The starting design is a 119-residue nanobody (VHH) directed at a lipase helper protein from Pseudopedobacter, whose sequence here may cover only one domain.

Target: MKRFFVTASLAMGLLMSAYAQDQKPAVKIPYYSQEFLDELKATPEQKAAINKLMDDFKAESKKVKANTALSEDEKKAEIAKLTKDRTAAYYKVLNEEQNQYIKTKRKQLATEATQTN

Starting design: EVQLLESGGGLVQPGGSLRLSCAASGRPVSELIMAWFRQAPGKERELVSEISLDGSITYADSVKGRFTISRDNSKNTLYLQMNSLKPEDTAVYYCNAVRFDDEYMNIYWGQGTLVTVSS

Folding the sequences together gives this model.
Amino acid sequence: MKRFFVTASLAMGLLMSAYAQDQKPAVKIPYYSQEFLDELKATPEQKAAINKLMDDFKAESKKVKANTALSEDEKKAEIAKLTKDRTAAYYKVLNEEQNQYIKTKRKQLATEATQTN
Amino acid sequence: EVQLLESGGGLVQPGGSLRLSCAASGRPVSELIMAWFRQAPGKERELVSEISLDGSITYADSVKGRFTISRDNSKNTLYLQMNSLKPEDTAVYYCNAVRFDDEYMNIYWGQGTLVTVSS
């Protein structure tokens, strides 16, 4: 009985592990963190603008979530729009060199994740 | 979570055409920054073309006028139409997607599809 439970658990675990090993994990950049903004060489004005974008998003998101006149699907749509607008504004705060750095970092981090595995 | 699966690569003669597809799952392609990258043997991965969130499109200079990026929201698929192919276009082509959430820029890659342009 214990051998069958261990075998079933190992088989399930092996299947889950095999699927996880075949799928590459997402590379994540904490794009508004102080460390990342320093890496971009963001100016104090740019940092303040980005912090305001995050604060404004948080405030507007909270209003949407609390709005009882919206269905759950409508809330999702509004949050998606707020996210899209914040992302576009984030790139507009940055100059061309900083935006190019992010594109290069995208490529570099994908390569490093593959090598770490 | 977003998963990307490329297809459509193969062997083609110079001057020929191929269309690459990248099937996305987990999120609508309309919510993603999507791009094609390529990596030739012995070279660094390079951006080929990108569609930004506002729908604006960029191309690498080496492919302008020959390649066309597009997406089909109903099929949740990104395409790269490659015309007038040259031997220097030989590479593994990778689909790339970027999704922003509250904390992270989340970056996703497909497995790649090989394009070989040879006589």
């Amino acid at each position: 009985m214990k051998r069958f439970f261990v075998t079933a658990s190992l088989a399930m675990g092996l299947l889950m592990s095999a699927y996880a090993q075949d799928q590459k994990p997402a590379v994540k950049i904490p794009y508004y963190s102080q460390e990342f903004l320093d890496e971009l060489k963001a100016t104090p004005e740019q940092k303040a603008a980005i912090n305001k974008l995050m604060d404004d998003f948080k405030a507007e998101s909270k209003k949407v979530k609390a709005n009882t006149a919206l269905s759950e699907d409508e809330k999702k749509a509004e949050i998606a729009k707020l996210t899209k607008d914040r992302t576009a504004a984030y790139y507009k705060v940055l100059n061309e060199e900083q935006n190019q750095y992010i594109k290069t970092k995208r490529k570099q981090l994908a390569t490093e994740a593959t090598q770490t595995n | 979570e977003v998963q990307l699966l490329e297809s459509g690569g193969g062997l083609v003669q110079p001057g020929g055409s191929l269309r690459l597809s990248c099937a996305a799952s987990g999120r609508p392609v309309s919510e993603l920054i999507m791009a094609w990258f390529r990596q030739a043997p012995g070279k660094e991965r390079e951006l080929v073309s990108e569609i930004s969130l506002d729908g604006s499109i960029t191309y690498a200079d080496s492919v302008k006028g020959r390649f066309t990026i597009s997406r089909d929201n109903s099929k949740n698929t990104l395409y790269l139409q490659m015309n007038s192919l040259k031997p220097e276009d030989t590479a593994v082509y990778y689909c790339n997607a970027v999704r922003f959430d509250d904390e992270y820029m989340n970056i996703y890659w497909g497995q790649g599809t090989l394009v070989t342009v040879s006589s």

Residues are numbered sequentially along each chain, not by an antibody scheme. The binder's CDR3 runs along the target strand from Val27 to Ile29 and the loop that follows, and reaches helices bearing the target's Arg86, Thr87, Tyr91 and Arg106. The binder's CDR2 and framework add further contacts. All structures and outcomes are computed, so the rankings reflect predicted interfaces and not measured affinities. Each design makes replacements in the template, the best binder so far, and is compared with it.

Design 1 changes Ser30 to Asp and Ile107 to Thr, and ranks worse. In the template, Ser30 of CDR1 has no lasting contact, while Ile107 of CDR3 pairs its backbone with the target's Val27 and rests against target Val27, Ile29 and Arg106. The variant cannot be placed reliably. A small, polar threonine may suit this largely nonpolar patch poorly, but the two effects cannot be separated.

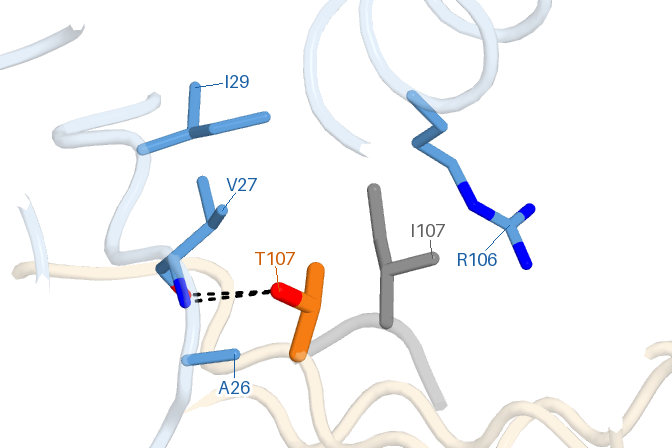
Ile107 to Thr, with the old side chain in gray, the new one in orange, and target Ala26, Val27, Ile29 and Arg106 in blue. Each close-up shows one of several predicted models, with close polar atoms joined by dashes; the text counts only contacts that most of the models share.

Design 2 combines Val98 to Tyr, Glu103 to Met and Tyr108 to Trp, and computed binding goes down. The original CDR3 residues lie against the target's Arg106, Tyr32 and Ala26, respectively. Two of the replacements add bulk and could crowd the interface, although the pose is too uncertain to show this.

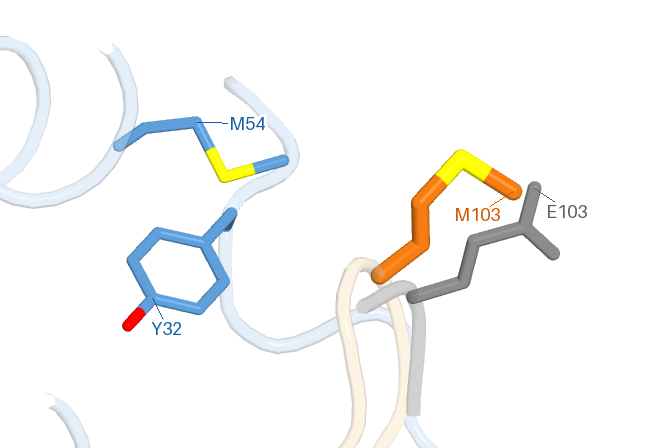
Glu103 to Met, shown with target Tyr32 and Met54.

Design 3 changes only Glu103 to Trp and ranks about level with the template. The glutamate lies against the target's Tyr32, whereas the tryptophan reaches target Met54 and Lys58 and makes a backbone hydrogen bond with target Tyr31. Meanwhile, the binder's Tyr104 loses contact with target Ile29. Gains and losses appear to cancel, and the template is kept.

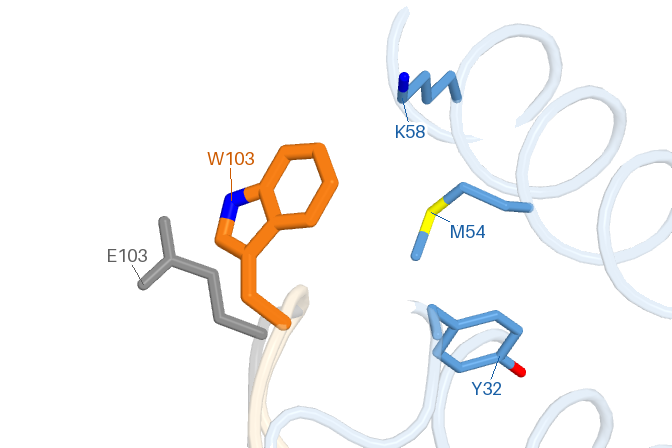
Glu103 to Trp, near target Tyr32, Met54 and Lys58.

With Asn96 to Ser, Asp101 to Phe and Tyr108 to Leu, design 4 ranks lower. In the template's CDR3, Asn96 hydrogen-bonds to the target's Arg106, the backbone of Asp101 bonds to target Tyr31 and Arg86, and Tyr108 covers target Ala26. No dependable pose emerges. Serine may be too short to reach the arginine, and phenylalanine removes a negative charge from a basic neighborhood, but neither effect is isolated.

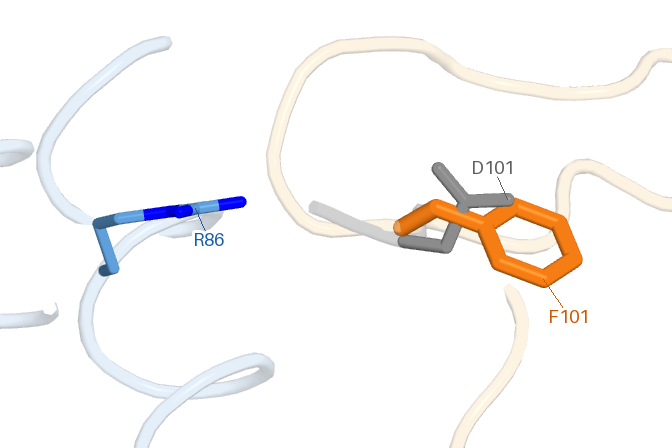
Asp101 to Phe, beside target Arg86.

Design 5 replaces Met105 with His, and computed binding falls. This CDR3 methionine pairs its backbone with the target's Ile29 and settles among target Ile29, Tyr31 and Ile102. With histidine alone changed, the model no longer places the binder confidently. The site probably favors a flexible, unbranched, nonpolar chain over a rigid polar ring.

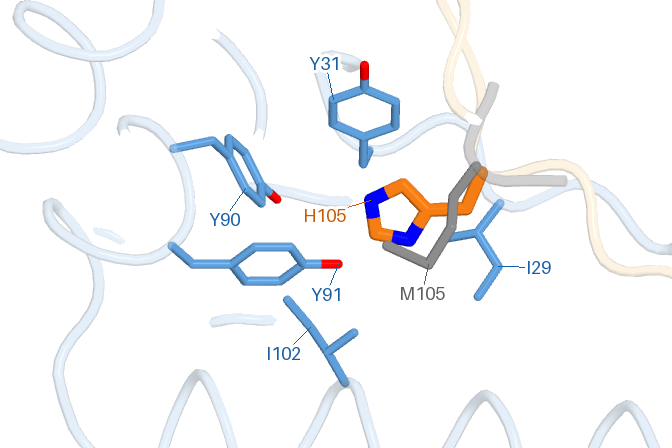
Met105 to His, among target Ile29, Tyr31, Tyr90, Tyr91 and Ile102.

Design 6 changes Ile33 to Arg and Val98 to Phe, and it ranks worse. Ile33 of CDR1 only grazes the target's Tyr91, and Val98 sits against target Arg106. The variant's position is unresolved. Either a positive charge facing a basic surface or a large ring in the valine's space could be responsible.

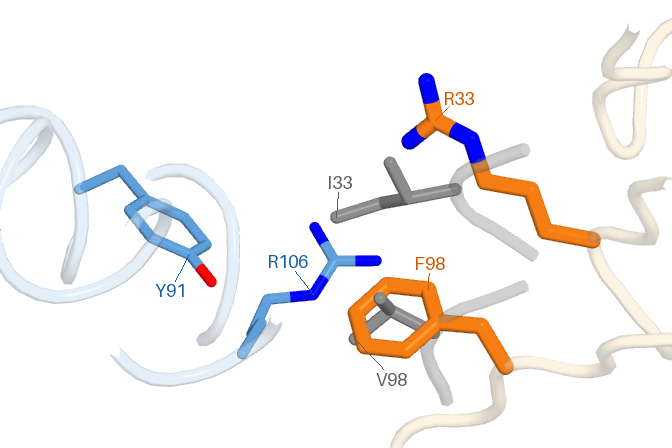
Val98 to Phe and Ile33 to Arg, with target Tyr91 and Arg106.

Design 7 changes Phe100 to Met and Ile107 to Trp, and computed binding goes up. Like the phenylalanine, Met100 touches the target's Tyr31 and Thr87, but it trades target Tyr91 for Tyr90 and adds a backbone hydrogen bond to target Arg86. Trp107 keeps the isoleucine's contacts and extends to target Lys105 and Leu109. Elsewhere, the binder's Asp102 leaves target Phe57 and its Met105 loses packing against target Ile29. This comparison cannot apportion the credit, and both replacements enter the template.

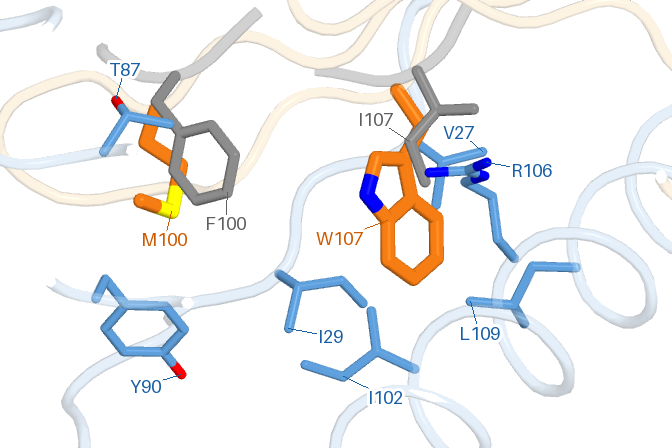
Ile107 to Trp and Phe100 to Met, with target Val27, Ile29, Thr87, Tyr90, Ile102, Arg106 and Leu109.

Design 8, with Leu53 to Lys, ranks far lower. The CDR2 leucine rests on the target's Lys84 and Thr87, and the variant has no reliable placement. Leucine can cover the hydrocarbon parts of those side chains without bringing a charge, whereas lysine would probably be repelled by target Lys84.

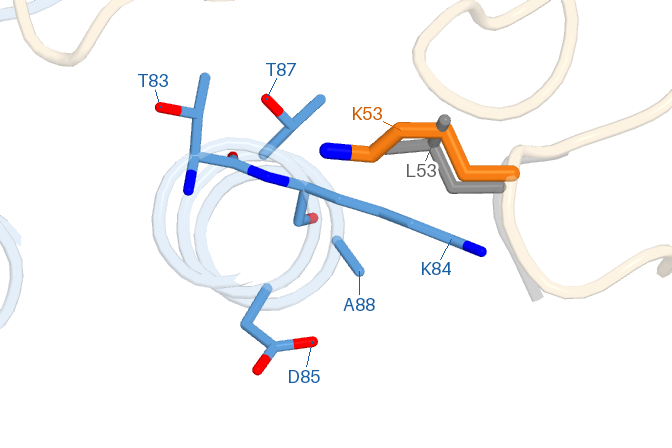
Leu53 to Lys, laid onto the template's pose beside target Thr83, Lys84, Asp85, Thr87 and Ala88.

In design 9, Met100 to His lowers computed binding. Histidine still meets the target's Tyr31 and Thr87, and it both contacts and hydrogen-bonds to target Tyr91. However, it gives up target Tyr90 and the backbone bond to target Arg86, and the binder's Trp109 loses contact with target Arg106. The new hydrogen bond apparently does not make up for the fit of a flexible nonpolar chain.

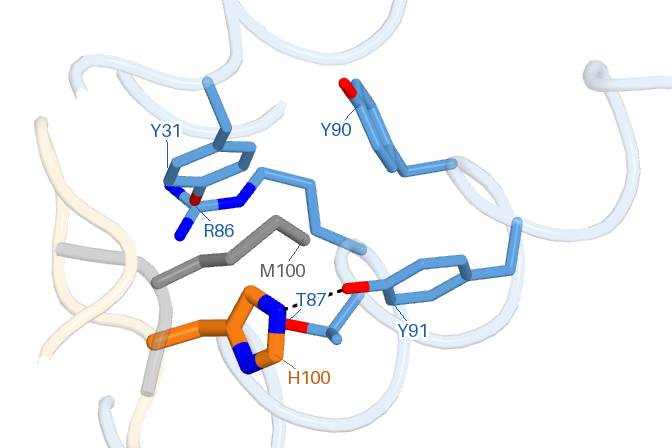
Met100 to His, among target Tyr31, Arg86, Thr87, Tyr90 and Tyr91.

Design 10 brings together Met100 to Leu, Met105 to Trp and Trp107 to Val, and ranks far worse. In the template, the two methionines flank the target's Tyr31, and Trp107 spans from target Val27 to Leu109. The variant is not placed with confidence. Branching at position 100, bulk at 105 and lost surface at 107 are all possible causes, even though every side chain remains hydrophobic.

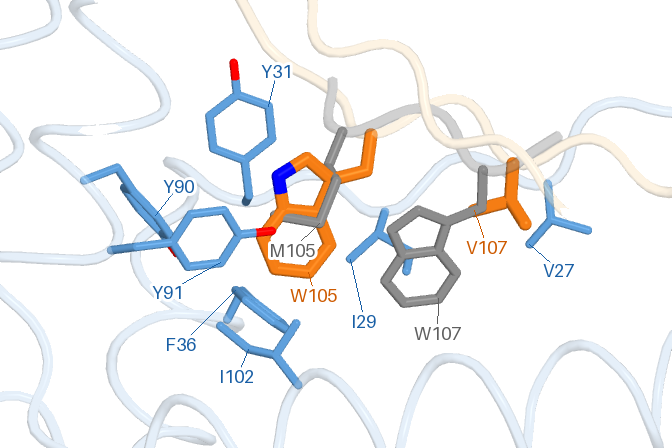
Met105 to Trp and Trp107 to Val, with target Val27, Ile29, Tyr31, Phe36, Tyr90, Tyr91 and Ile102.

Design 11 changes Met105 to Ile and Asn106 to Ser, and computed binding drops sharply. The template's Met105 lies among target Tyr31, Tyr91 and Ile102, while its Asn106 only brushes the target from Ala26 to Lys28. The resulting pose is uncertain. A shorter, branched isoleucine may fail to fill the methionine's site, although the serine could also contribute.

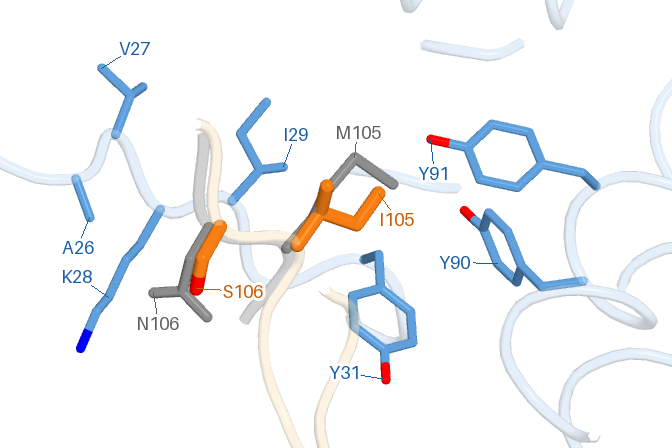
Met105 to Ile and Asn106 to Ser, with target Ala26 through Ile29, Tyr31, Tyr90 and Tyr91.

Design 12 carries Val98 to Ile, Met100 to Phe and Trp107 to Val, and ranks much lower. These replacements enlarge the residue against the target's Arg106, restore the ring beside target Tyr31, and shrink the side chain over target Val27 and Ile29. Without a trustworthy pose, the loss cannot be traced to a particular contact.

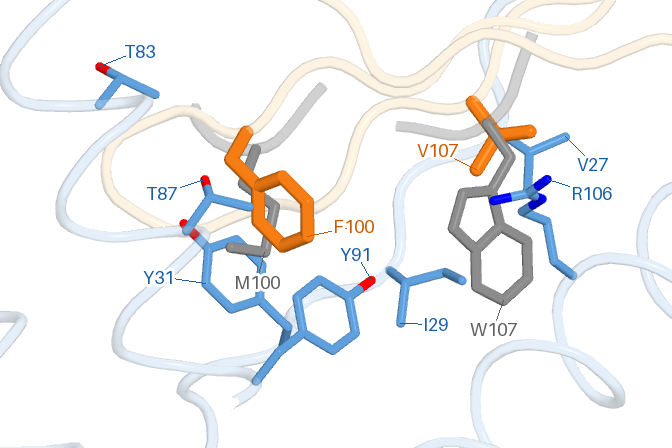
Trp107 to Val and Met100 to Phe, with target Val27, Ile29, Tyr31, Thr83, Thr87, Tyr91 and Arg106.

Design 13 changes Trp107 to Ile and ranks better. Isoleucine keeps the backbone pairing with the target's Val27 and the contacts with target Val27, Ile29 and Arg106, but no longer reaches target Lys105 or Leu109. The binder's Met105 regains target Ile29 and its Arg45 regains a backbone bond to target Lys107, while its Trp109 leaves target Arg106. The more compact side chain seems to let its neighbors seat better. This design becomes the template, and because it differs from the start only by Met100, that methionine accounts for the gain so far.

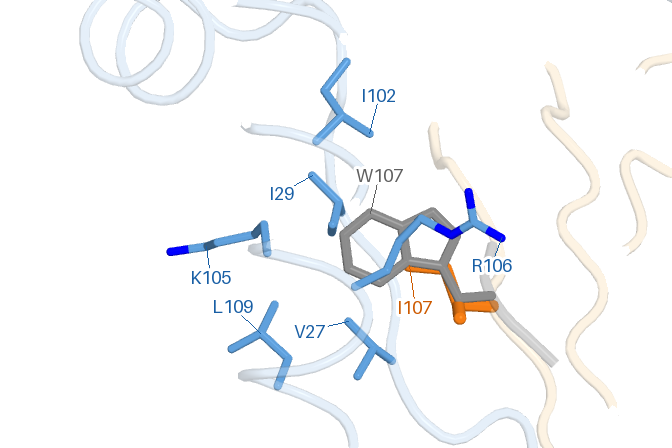
Trp107 to Ile, with target Val27, Ile29, Ile102, Lys105, Arg106 and Leu109.

With Val98 to Ile and Met100 to Phe, design 14 ranks far worse. Both new residues keep their predecessors' partners: target Arg106 for position 98, and target Tyr31, Thr87, Tyr90 and Tyr91 for position 100. The losses lie elsewhere, as the binder's Asp102 gives up a salt bridge to target Arg86 and its Ile107 no longer packs against target Val27. The bulkier pair may shift the loop slightly. Phenylalanine is already known to rank below methionine here, so the isoleucine's share is unclear.

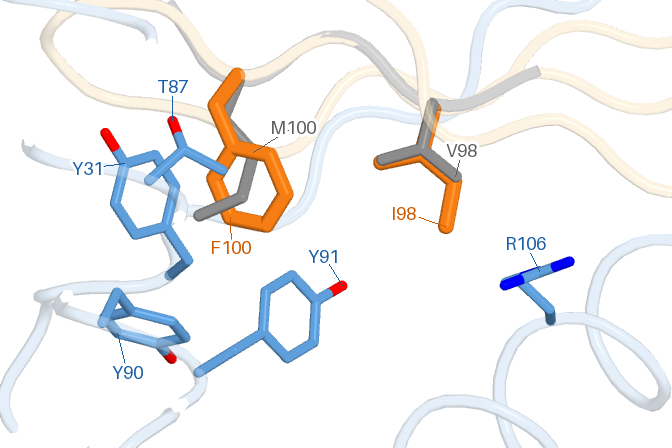
Met100 to Phe and Val98 to Ile, with target Tyr31, Thr87, Tyr90, Tyr91 and Arg106.

Design 15 changes Tyr104 to Lys and Tyr108 to Asp, and computed binding goes down steeply. In the template's CDR3, Tyr104 lies across target Lys28, Ile29 and Pro30, and Tyr108 lightly touches target Ala26. The model finds no convincing placement for the variant. Losing a flat ring over the strand and putting a positive charge near target Lys28 is a plausible cause, though the aspartate may matter too.

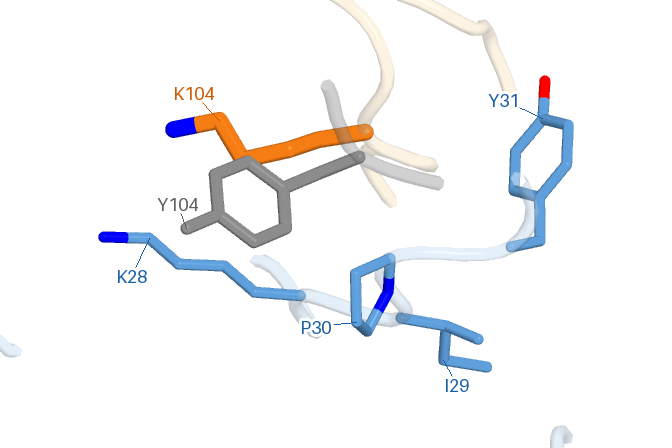
Tyr104 to Lys, beside target Lys28, Ile29, Pro30 and Tyr31.

Design 16 pairs Asn106 to Tyr with Ile107 to Trp and ranks far lower. The template's Asn106 skims target Val27 and Lys28, next to the backbone pairing made by Ile107. The variant lacks a reliable pose. Since design 7 is the same sequence without Tyr106 and does hold a pose, the tyrosine is implicated, perhaps because its bulk disturbs the paired strands.

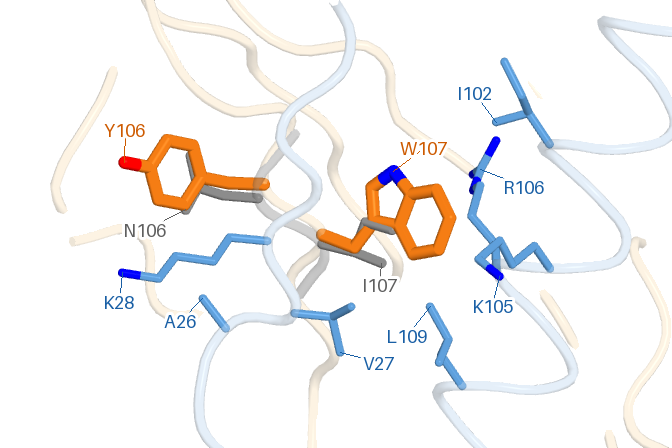
Ile107 to Trp and Asn106 to Tyr, with target Ala26, Val27, Lys28, Ile102, Lys105, Arg106 and Leu109.

Design 17 replaces Asp101 with Tyr and ranks worse. The aspartate's backbone bonds to target Tyr31 and Arg86 give way to glancing contacts with target Phe57, Thr83 and Arg86. The binder's residues 102 and 103 now make backbone bonds to target Tyr31, but its Asp102 loses both the bond to target Tyr32 and the salt bridge to target Arg86. The binder's Arg45 also releases target Lys107. A small acidic residue at 101 probably helps hold the loop tip in register.

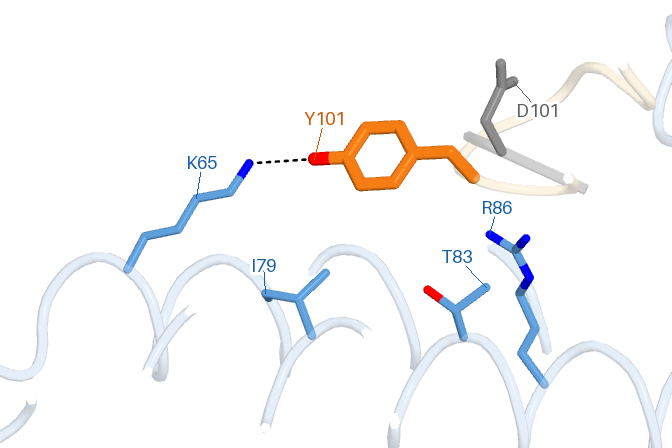
Asp101 to Tyr, with target Lys65, Ile79, Thr83 and Arg86.

Design 18 combines Thr58 to Glu, Arg99 to Tyr and Glu103 to Lys, and it ranks higher. In CDR2, Glu58 turns a marginal contact with the target's Lys103 into a salt bridge. In CDR3, Tyr99 rests on target Thr83, where the arginine had no steady partner. The binder's Lys103, like the glutamate before it, only skirts the target from Ile29 to Tyr32. The salt bridge and the new packing are both plausible sources of the gain, but no replacement is tested alone. All three pass into the template.

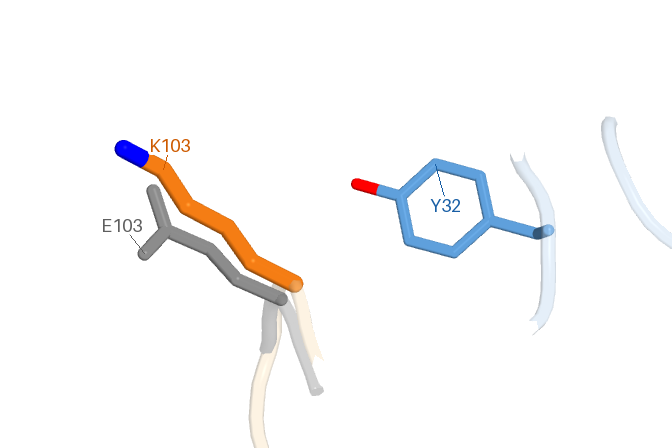
Glu103 to Lys, near target Tyr32.

Design 19 changes Tyr99 to His, and computed binding is essentially unchanged. Histidine makes only slight contact with the target's Thr83, while the binder's framework residue Phe37 gains contact with target Arg106. The tyrosine's packing therefore seems dispensable, or else is offset by this gain. The template keeps Tyr99.

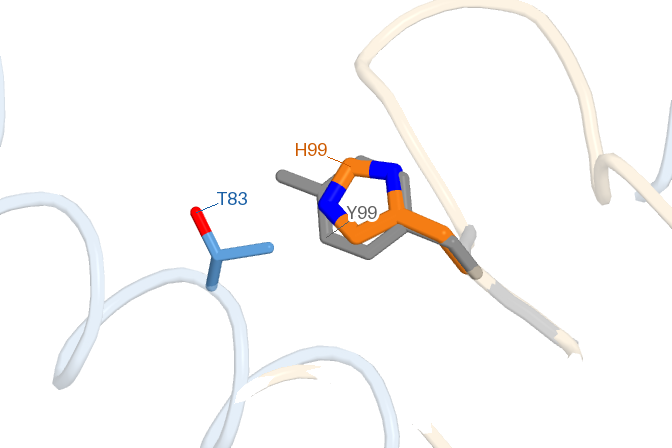
Tyr99 to His, beside target Thr83.

Design 18 is the best overall. It ranks far better than the start and has a confidently predicted interface, with four replacements: Thr58 to Glu, Arg99 to Tyr, Phe100 to Met and Glu103 to Lys.

Final design: EVQLLESGGGLVQPGGSLRLSCAASGRPVSELIMAWFRQAPGKERELVSEISLDGSIEYADSVKGRFTISRDNSKNTLYLQMNSLKPEDTAVYYCNAVYMDDKYMNIYWGQGTLVTVSS

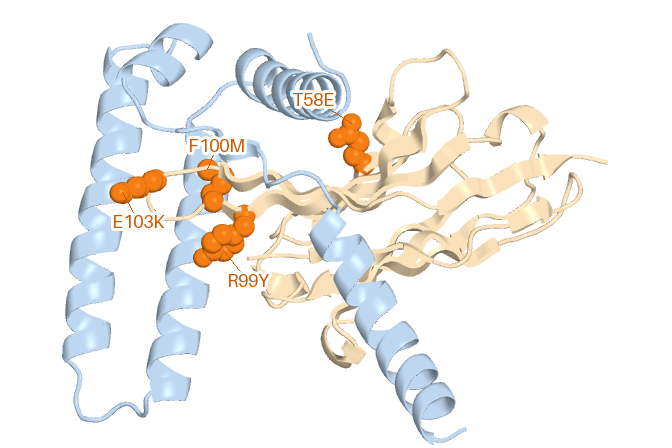
The whole final complex, with the target in pale blue, the binder in pale orange, and side chains that differ from the start as orange spheres.

For this target, the predictions favor a CDR3 that pairs its backbone with the target strand at Val27 and Ile29 and supplies closely fitting nonpolar side chains. In the binder, methionine is preferred at 100, among the target's Tyr31, Thr87, Tyr90 and Tyr91, and at 105, against target Ile29, Tyr31 and Ile102. Isoleucine ranks above tryptophan at 107 despite touching less of the target, and leucine suits position 53. The binder's Val98, Tyr104 and Asn106 are also worth keeping, although the evidence for them comes from combined replacements.

Around this core, the predictions favor acidic or polar partners for the target's basic residues. The binder's Glu50 and Asn96 meet target Arg106, its Asp101 and Asp102 meet target Arg86, and its Glu58 meets target Lys103. Binder positions 99 and 103 appear more tolerant of change. The replacements to avoid are histidine at either methionine, phenylalanine at 100, lysine at 53 and an aromatic ring at 101, and probably added bulk at 98 or 106.